Interviewer: What is the target, and where does the binder sit?

Designer: It is a putative acetyltransferase from Lachnospiraceae. A 68-residue minibinder lays two helices across the target's strands and extends its C-terminal tail into a site lined by strands and helices. Every structure and outcome here comes from a prediction model, not a measurement, and real binding may differ.

Interviewer: The target sequence is: MDGKAVRPFQAGDLDAVMEIWLSANLQAHSFIPEEYWRENAREVRRLLPEAAVYVREEDGVPVGFIGLQGNYIAGLFVRPDRQSCGIGGELLQFAREQNSCLCLSVYKKNERALDFYLRQGFRIKAWRTDENTGEQEVSMSWRGER

The starting binder is: WLPESVQEAFKEFGEVLERIEELVNKLESGKAGGLSEAELREQLRENDKEYNRLADIKKKNIFLMLAI

In silico complex, binder last:
């Protein structure tokens, strides 16, 4: 049952996925000007189908998605009204089933995401200032159990 | 699919993170593995430069942030 709710991205998902992308970023990253996300939305819309994108759906309606570039998690988003319901964990588990290691970057001020990945066994490995936003970001990685 | 050079940058990013952790552990433990502290710190500086270079390439190609 649970594994059947995560499926590959389909072209018809693009509008819903972009709405999730924008709304989730505006909610989680309020410390970054809203214009940053709106200005980048066009480029993300163009590039998102180029990534390995998987959608968590409910009755055909996307409620979250994960974008992978090899073992890099380029994005993991859940529709704001569906957060804290385990959907993020489902998407992450899907990625772990296909990858023996994963890495990502997250803004330090996005404390909910940082705490989520720490609880999921990711560890902070490096950090830098993102010059585009002036915000500190941390890079984290996870390696599957041996 | 992104250009092959960009795909390689995403792959190398994880490798650089692992090398940085290894170097930090050697510095903190005092077990240099045949390298002086100065040599370890230079290797760490070089890997930090590579981390930042790879991070910039990633940012130019996909701006998917994490929100869960």
């Amino acid at each position: 049952m649970d594994g059947k709710a995560v499926r590959p991205f389909q072209a018809g998902d693009l509008d819903a996925v972009m709405e999730i992308w924008l709304s989730a970023n505006l909610q989680a990253h309020s410390f970054i000007p809203e214009e940053y996300w709106r200005e980048n939305a066009r480029e993300v819309r163009r590039l998102l189908p180029e990534a390995a994108v998987y959608v968590r759906e409910e009755d055909g309606v996307p409620v979250g998605f994960i974008g992978l570039q090899g073992n890099y998690i380029a994005g993991l988003f859940v529709r704001p009204d569906r957060q804290s319901c385990g959907i993020g964990g489902e998407l992450l588990q899907f990625a772990r089933e296909q990858n023996s290691c994963l890495c990502l970057s997250v803004y330090k001020k996005n404390e909910r995401a940082l705490d989520f990945y720490l609880r999921q066994g990711f560890r902070i490995k490096a950090w830098r200032t993102d010059e585009n936003t002036g915000e500190q970001e941390v890079s984290m990685s996870w390696r599957g159990e041996r | 699919w992104l250009p092959e050079s960009v795909q390689e940058a995403f792959k190398e990013f994880g490798e650089v993170l692992e090398r940085i952790e290894e170097l930090v552990n050697k510095l903190e433990s005092g077990k240099a593995g045949g390298l002086s502290e100065a040599e370890l710190r230079e290797q760490l500086r070089e890997n930090d430069k590579e981390y930042n270079r790879l991070a910039d390439i990633k940012k130019k190609n996909i701006f998917l942030m994490l929100a869960i």

Each mutant is compared with the parent, the best design so far. What happens with L2S and L66V? Binder Leu2 grazes target Gln69, while Leu66 rests against target Gly75, Leu76, Leu104, Val106 and Tyr117.

Designer: Predicted binding is weaker, and the parent stays. The mutant has no reliable placement on the target, so there are no new contacts to interpret, and neither swap can be singled out.

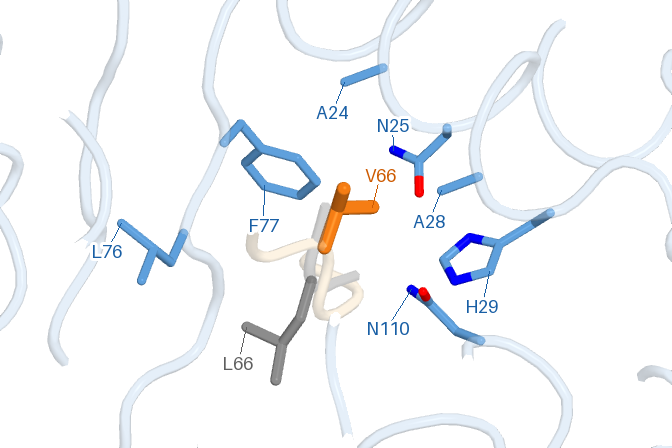
L66V near target Leu76, Phe77 and Asn110, with the old side chain gray, the new one orange and target residues blue. These views use one predicted model apiece and draw its polar contacts as dashes; a bond that most other predictions lack is treated as absent in the text.

Interviewer: And F63V? Binder Phe63 touches target Val44, and its backbone hydrogen-bonds to target Trp21.

Designer: That swap is predicted to weaken binding and is dropped. The binder's position becomes uncertain; perhaps valine is too small to fill the hydrophobic space the ring occupies.

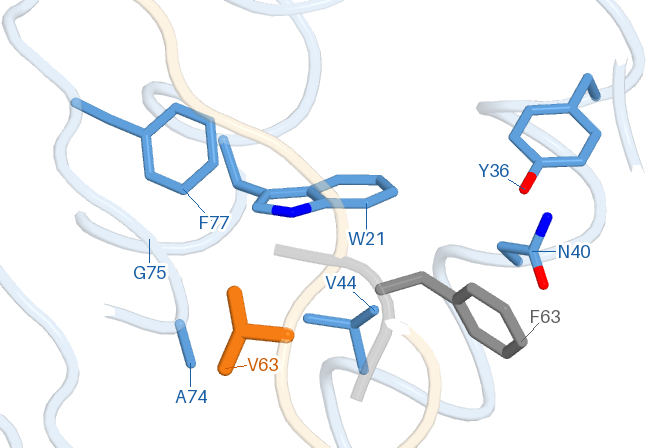
F63V with target Trp21, Val44 and Phe77.

Interviewer: What about L2V with F13W? Leu2 brushes target Gln69, and Phe13, on the binder's first helix, lies against target Tyr72 and Ser139.

Designer: The modelled interaction gets weaker, with no dependable arrangement of the complex. Tryptophan may be too bulky there, though L2V could also contribute.

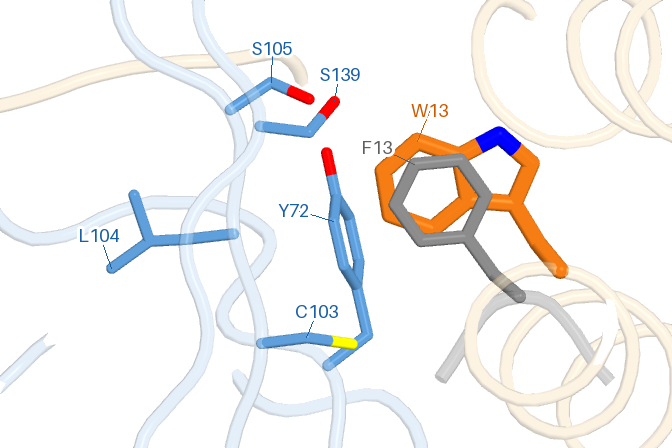
F13W with target Tyr72, Cys103 and Ser139.

Interviewer: F13I replaces that same ring, together with M65G. Binder Met65 contacts target His29, Trp37 and Tyr107. What follows?

Designer: This mutant is predicted to bind more weakly and cannot be placed with confidence. Both swaps remove hydrophobic surface, a plausible cost, but their effects cannot be separated.

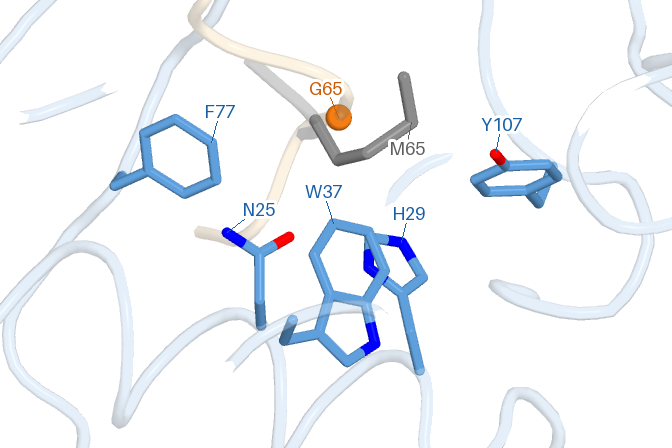
M65G with target His29, Trp37 and Tyr107.

Interviewer: How do E18K and Y51L fare? Binder Glu18 forms a salt bridge with target Lys125 and a hydrogen bond with Ser141. Binder Tyr51 covers target Ala126, Trp127 and Arg128 and hydrogen-bonds to Ser139.

Designer: Predicted binding is weaker, so the starting design remains the parent. No trustworthy pose emerges. The new lysine might repel target Lys125, and leucine lacks tyrosine's ring and hydroxyl; either could matter.

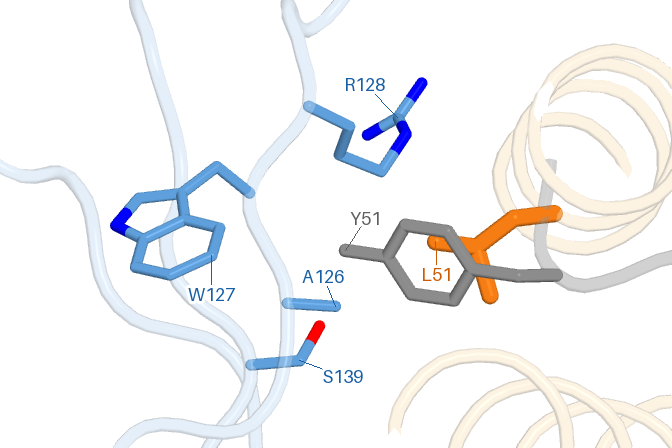
Y51L with target Ala126, Trp127, Arg128 and Ser139.

Interviewer: What does D48Q do? Asp48, on the binder's second helix, has no consistent contact with the target.

Designer: The mutant is predicted to bind far more tightly and becomes the parent. Gln48 hydrogen-bonds to the backbone of target Trp127, and binder Glu18 gains a salt bridge with target Arg143. Glutamine is longer than aspartate and can donate a hydrogen bond, which probably suits it to the exposed backbone of this strand.

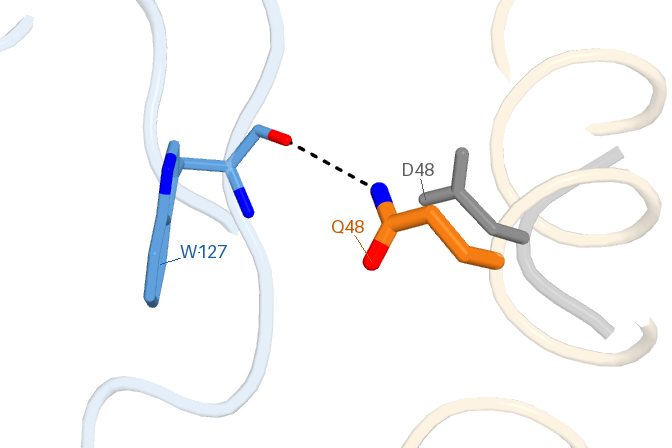
D48Q with target Trp127.

Interviewer: And E18D? Binder Glu18 now pairs with target Lys125 and Arg143 and hydrogen-bonds to Ser141.

Designer: Predicted binding is about the same, so Glu18 stays. Aspartate keeps both salt bridges without the hydrogen bond, suggesting that charge matters more than reach. The tail also loses contacts with target Tyr107, Asn110 and Tyr117, at no evident cost.

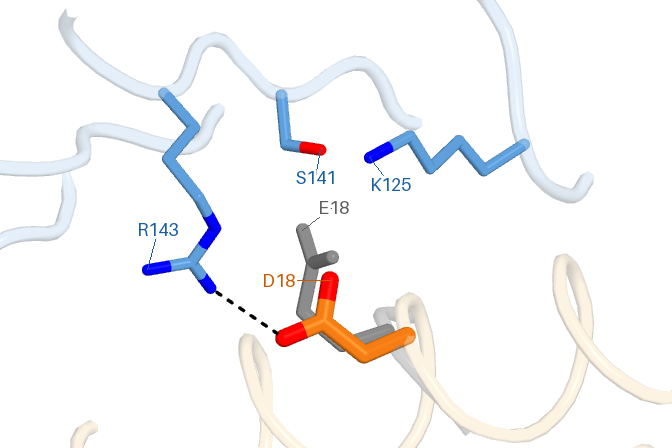
E18D with target Lys125, Ser141 and Arg143.

Interviewer: What about W1S? The backbone of binder Trp1 hydrogen-bonds to target Glu50.

Designer: The modelled interaction gets stronger, and the swap is carried forward. Ser1 makes the same backbone bond, which needs no large ring. Binder Met65 loses its contact with target Val106, and binder Ala67 its backbone bond to target Val78. These contacts do not explain the gain.

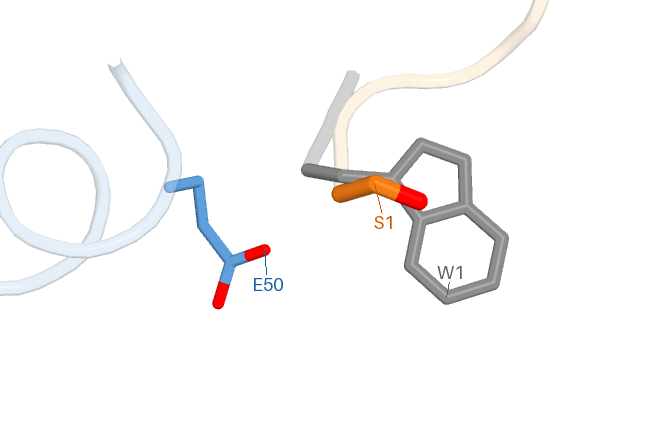
W1S with target Glu50.

Interviewer: In this parent, binder Leu66 leans on target Val106. What happens with L66A?

Designer: There is little change in predicted binding, and the parent stands. Ala66 forms a backbone-to-backbone hydrogen bond with target Ala74, so the tail may compensate by settling differently.

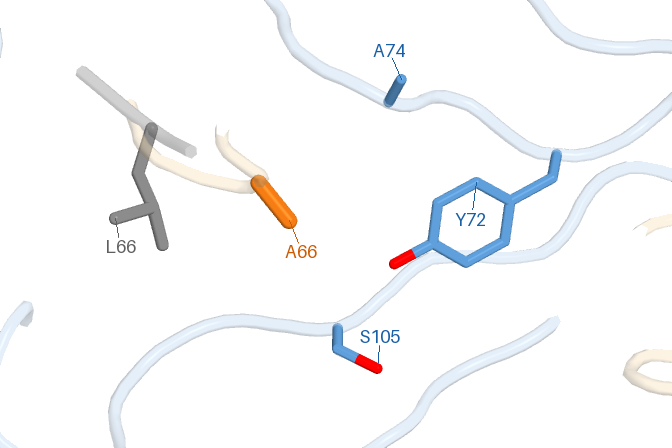
L66A near target Tyr72, Ala74 and Ser105, with the old binder laid onto the new pose.

Interviewer: And L66R, putting a charge in place of that leucine beside target Val106?

Designer: The modelled interaction is about as strong, and the swap is not kept. Arg66 forms a salt bridge with target Glu137, but binder Lys59 loses its links to target Glu137 and Tyr107, and binder Met65 also leaves that tyrosine. The gain and losses may cancel.

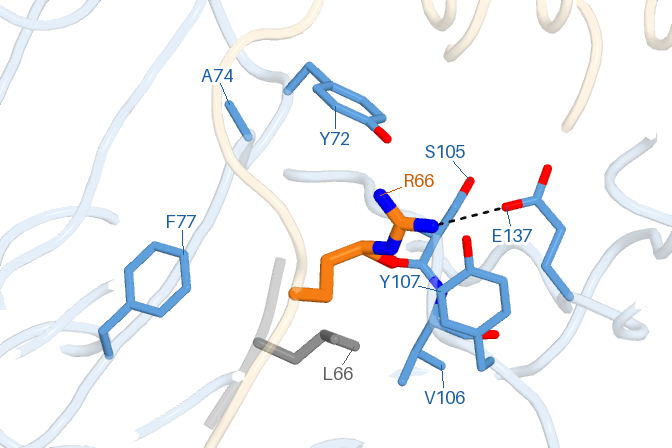
L66R with target Val106, Tyr107 and Glu137.

Interviewer: How about K58V? Binder Lys58 lies against target Tyr72 and hydrogen-bonds to it.

Designer: It is predicted to strengthen binding, and this mutant becomes the parent. Val58 keeps the packing without the hydrogen bond, and binder Ile62 now joins it against target Tyr72. That aromatic ring seems to prefer a compact, nonpolar neighbor to a flexible, charged one.

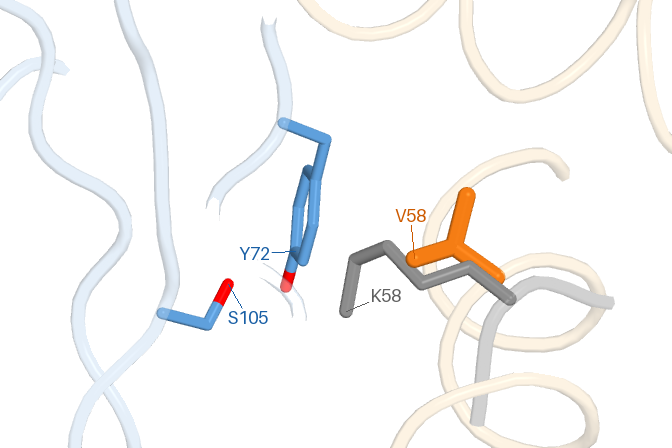
K58V with target Tyr72 and Ser105.

Interviewer: What of L66A with A67S? Binder Leu66 now touches target Gly75, Leu76, Leu104 and Tyr117, with a backbone bond to Asn110. Binder Ala67 meets target Ala24 and Phe77 and bonds to the backbones of Leu76 and Val78.

Designer: Predicted binding hardly moves, so neither is kept. Ala66 sits against target Ala24, Asn25 and Phe77, Ser67 makes only glancing contacts, and binder Phe63 picks up target Phe77. The new alanine appears to take over part of the old one's role.

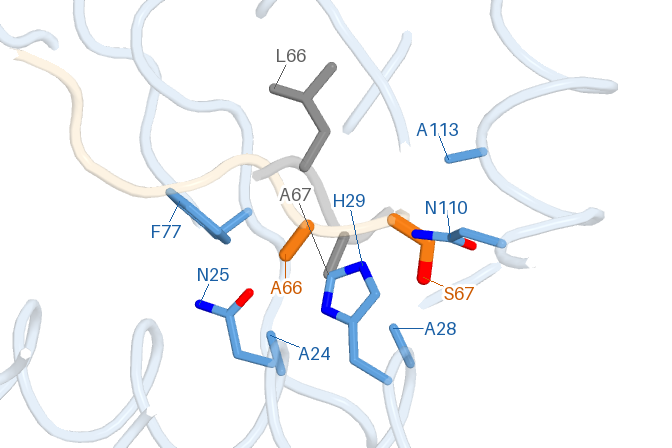
L66A and A67S with target Ala24, Asn25, Phe77 and Asn110.

Interviewer: And L64Y? Binder Leu64 nestles against target Tyr36, Trp37 and Asn40.

Designer: The mutant is predicted to bind about as tightly as the parent, which stays. Tyr64 retains only target Trp37 of those partners, and the added ring and hydroxyl bring no apparent advantage.

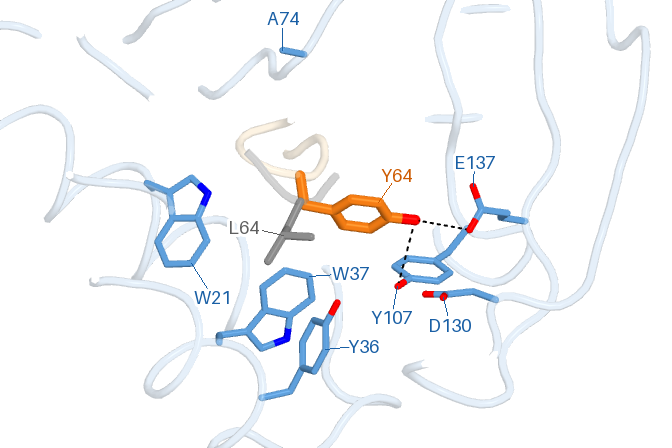
L64Y with target Trp21, Tyr36 and Trp37.

Interviewer: What if L66A comes with I68L? Binder Leu66 and Ile68 both touch target Leu76, and Ile68 also reaches target Phe116.

Designer: The modelled interaction is essentially unchanged, and the parent stays. Leu68 keeps both partners, as seems reasonable for a similarly sized hydrophobic residue. Ala66 still contacts target Leu76 and Tyr117, and its backbone bonds to Asn110.

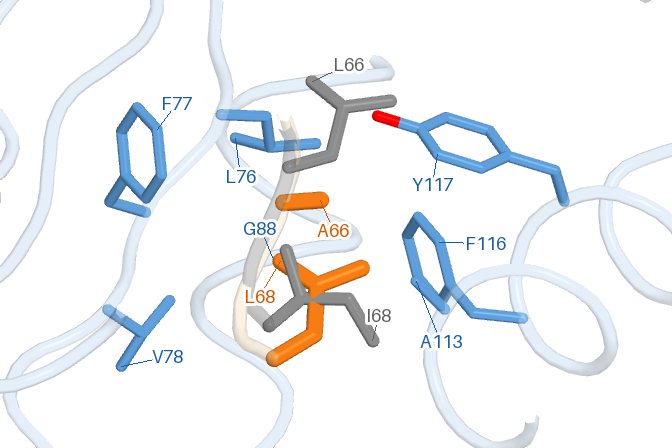
L66A and I68L with target Leu76, Phe116 and Tyr117.

Interviewer: And L66A alone in this parent, trimming the leucine that touches target Gly75, Leu76, Leu104 and Tyr117?

Designer: Predicted binding stays level, so the parent is retained. Ala66 moves against target Asn25 and Phe77, suggesting that the tail has several comparable ways to sit.

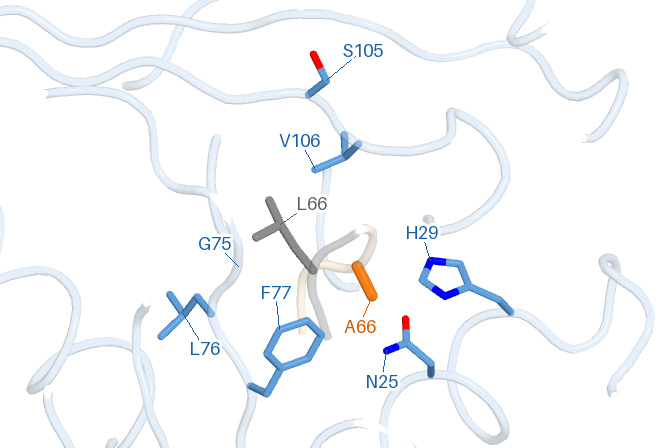
L66A with target Asn25, Leu76 and Phe77.

Interviewer: What about F13Y with K60L? Binder Phe13 contacts target Tyr72, Cys103 and Ser139, while binder Lys60 only skims target Leu47.

Designer: Together they are predicted to weaken binding, and both are dropped. Tyr13 stays against target Tyr72 and Cys103 and hydrogen-bonds to Ser139; Leu60 finds no lasting partner. Burying a hydroxyl may cost more than its bond returns, or losing the lysine may matter.

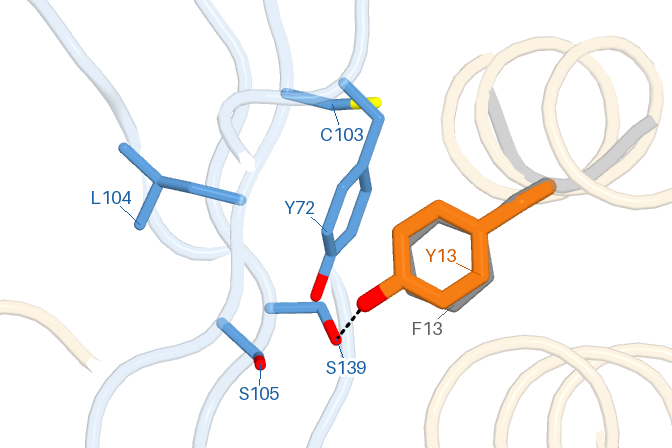
F13Y with target Tyr72, Cys103 and Ser139.

Interviewer: How does S1R do alongside L66A? Binder Ser1 now just brushes target Glu50, and Leu66 has its contacts around target Leu76 and Tyr117.

Designer: No real difference in binding is predicted, and the parent stands. Arg1 bonds through its backbone to target Glu50 without a salt bridge, so its charge seems unused. Ala66 keeps target Tyr117 and Asn110 as partners.

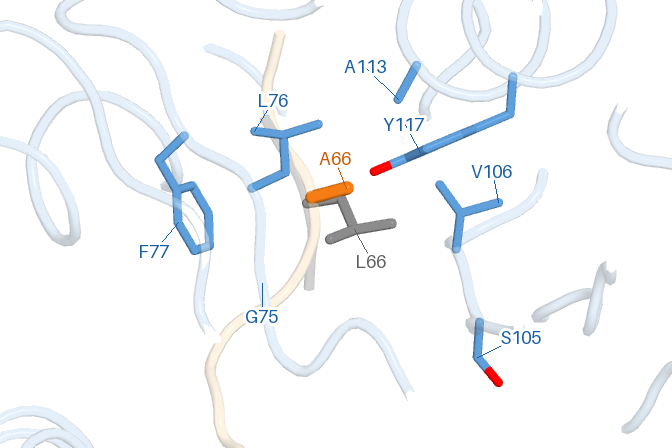
L66A with target Gly75, Leu76 and Tyr117.

Interviewer: And E18D with L66A? Binder Glu18 pairs with target Lys125 and Arg143, and Leu66 sits as before.

Designer: Predicted binding is again similar, and neither swap is adopted. Asp18 keeps only the bridge to target Arg143, Ala66 holds target Leu76, Tyr117 and Asn110, and binder Phe63 gains target Phe77. The lost bridge may be dispensable, or offset by the tail.

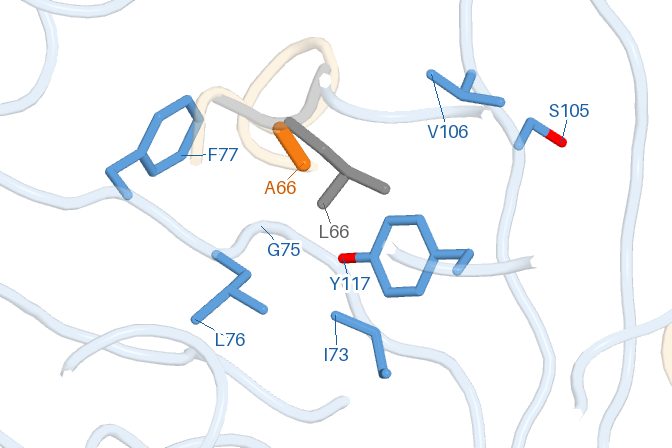
L66A with target Leu76, Phe77 and Tyr117.

Interviewer: What happens with I62G and L66A? Binder Ile62 lies against target Tyr72 and Ala74, and Leu66 against target Gly75, Leu76, Leu104 and Tyr117.

Designer: This mutant is predicted to bind more tightly and becomes the parent. Gly62 makes only faint contacts. Ala66 touches target Leu104 and forms a backbone-to-backbone hydrogen bond with Ser105, while binder Phe63 gains target Phe77. Since L66A alone changes little in the same parent, the gain appears to need I62G, by itself or in combination. Glycine's flexibility may let the tail fit better along the strands.

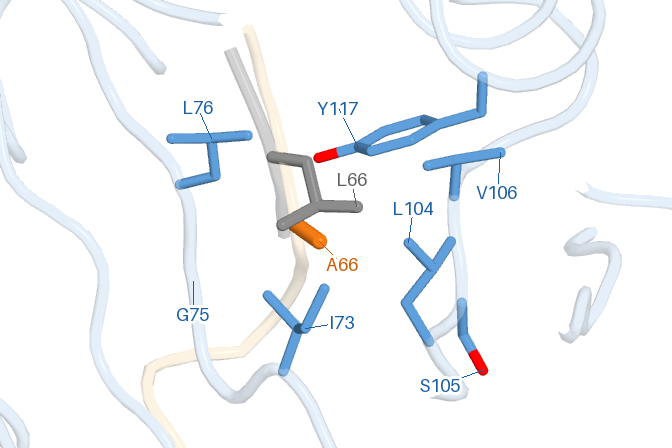
L66A with target Leu104, Ser105 and Val106.

Interviewer: Which design is best overall?

Designer: That one, carrying W1S, D48Q, K58V, I62G and L66A. Its predicted binding is far stronger than the starting design's, and its interface is modelled with confidence.

Its sequence is: SLPESVQEAFKEFGEVLERIEELVNKLESGKAGGLSEAELREQLRENQKEYNRLADIVKKNGFLMAAI

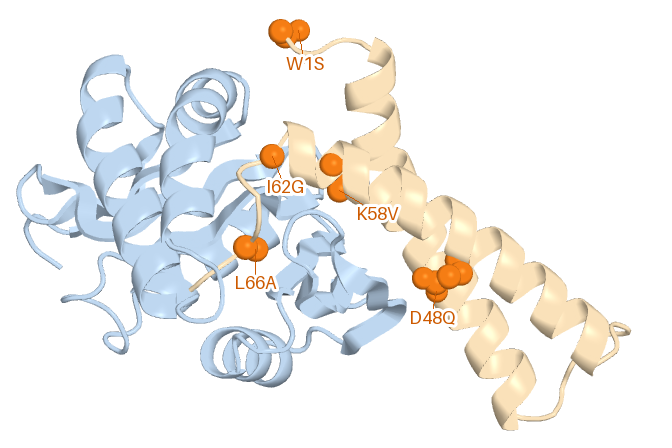
The whole final complex, with the target pale blue, the binder pale orange and side chains that differ from the start as orange spheres.

Interviewer: So what does this target want from a binder?

Designer: On the helices, the predictions favor nonpolar side chains around target Tyr72, supplied by binder Phe10, Phe13 and Val58. They strongly favor glutamine over aspartate at binder position 48, where it reaches the backbone of target Trp127, beside the aromatic ring of binder Tyr51. Complementary charges complete this surface: binder Glu21 meets target Lys125, binder Asp56 meets target Arg128, and binder Lys59 meets target Asp130 and Glu137.

In the tail, they favor a large aromatic residue at position 63, with hydrophobic Leu64, Met65 and Ile68 providing further packing. Position 66 tolerates varied side chains, and alanine does well there when position 62 is glycine. At the binder's other end, serine is preferred to tryptophan.

The clearest thing to avoid is shrinking binder Phe63 to valine. The predictions also disfavor L2S with L66V, E18K with Y51L, and every pair that replaces Phe13, though in each case the warning applies to the pair and not to either swap alone.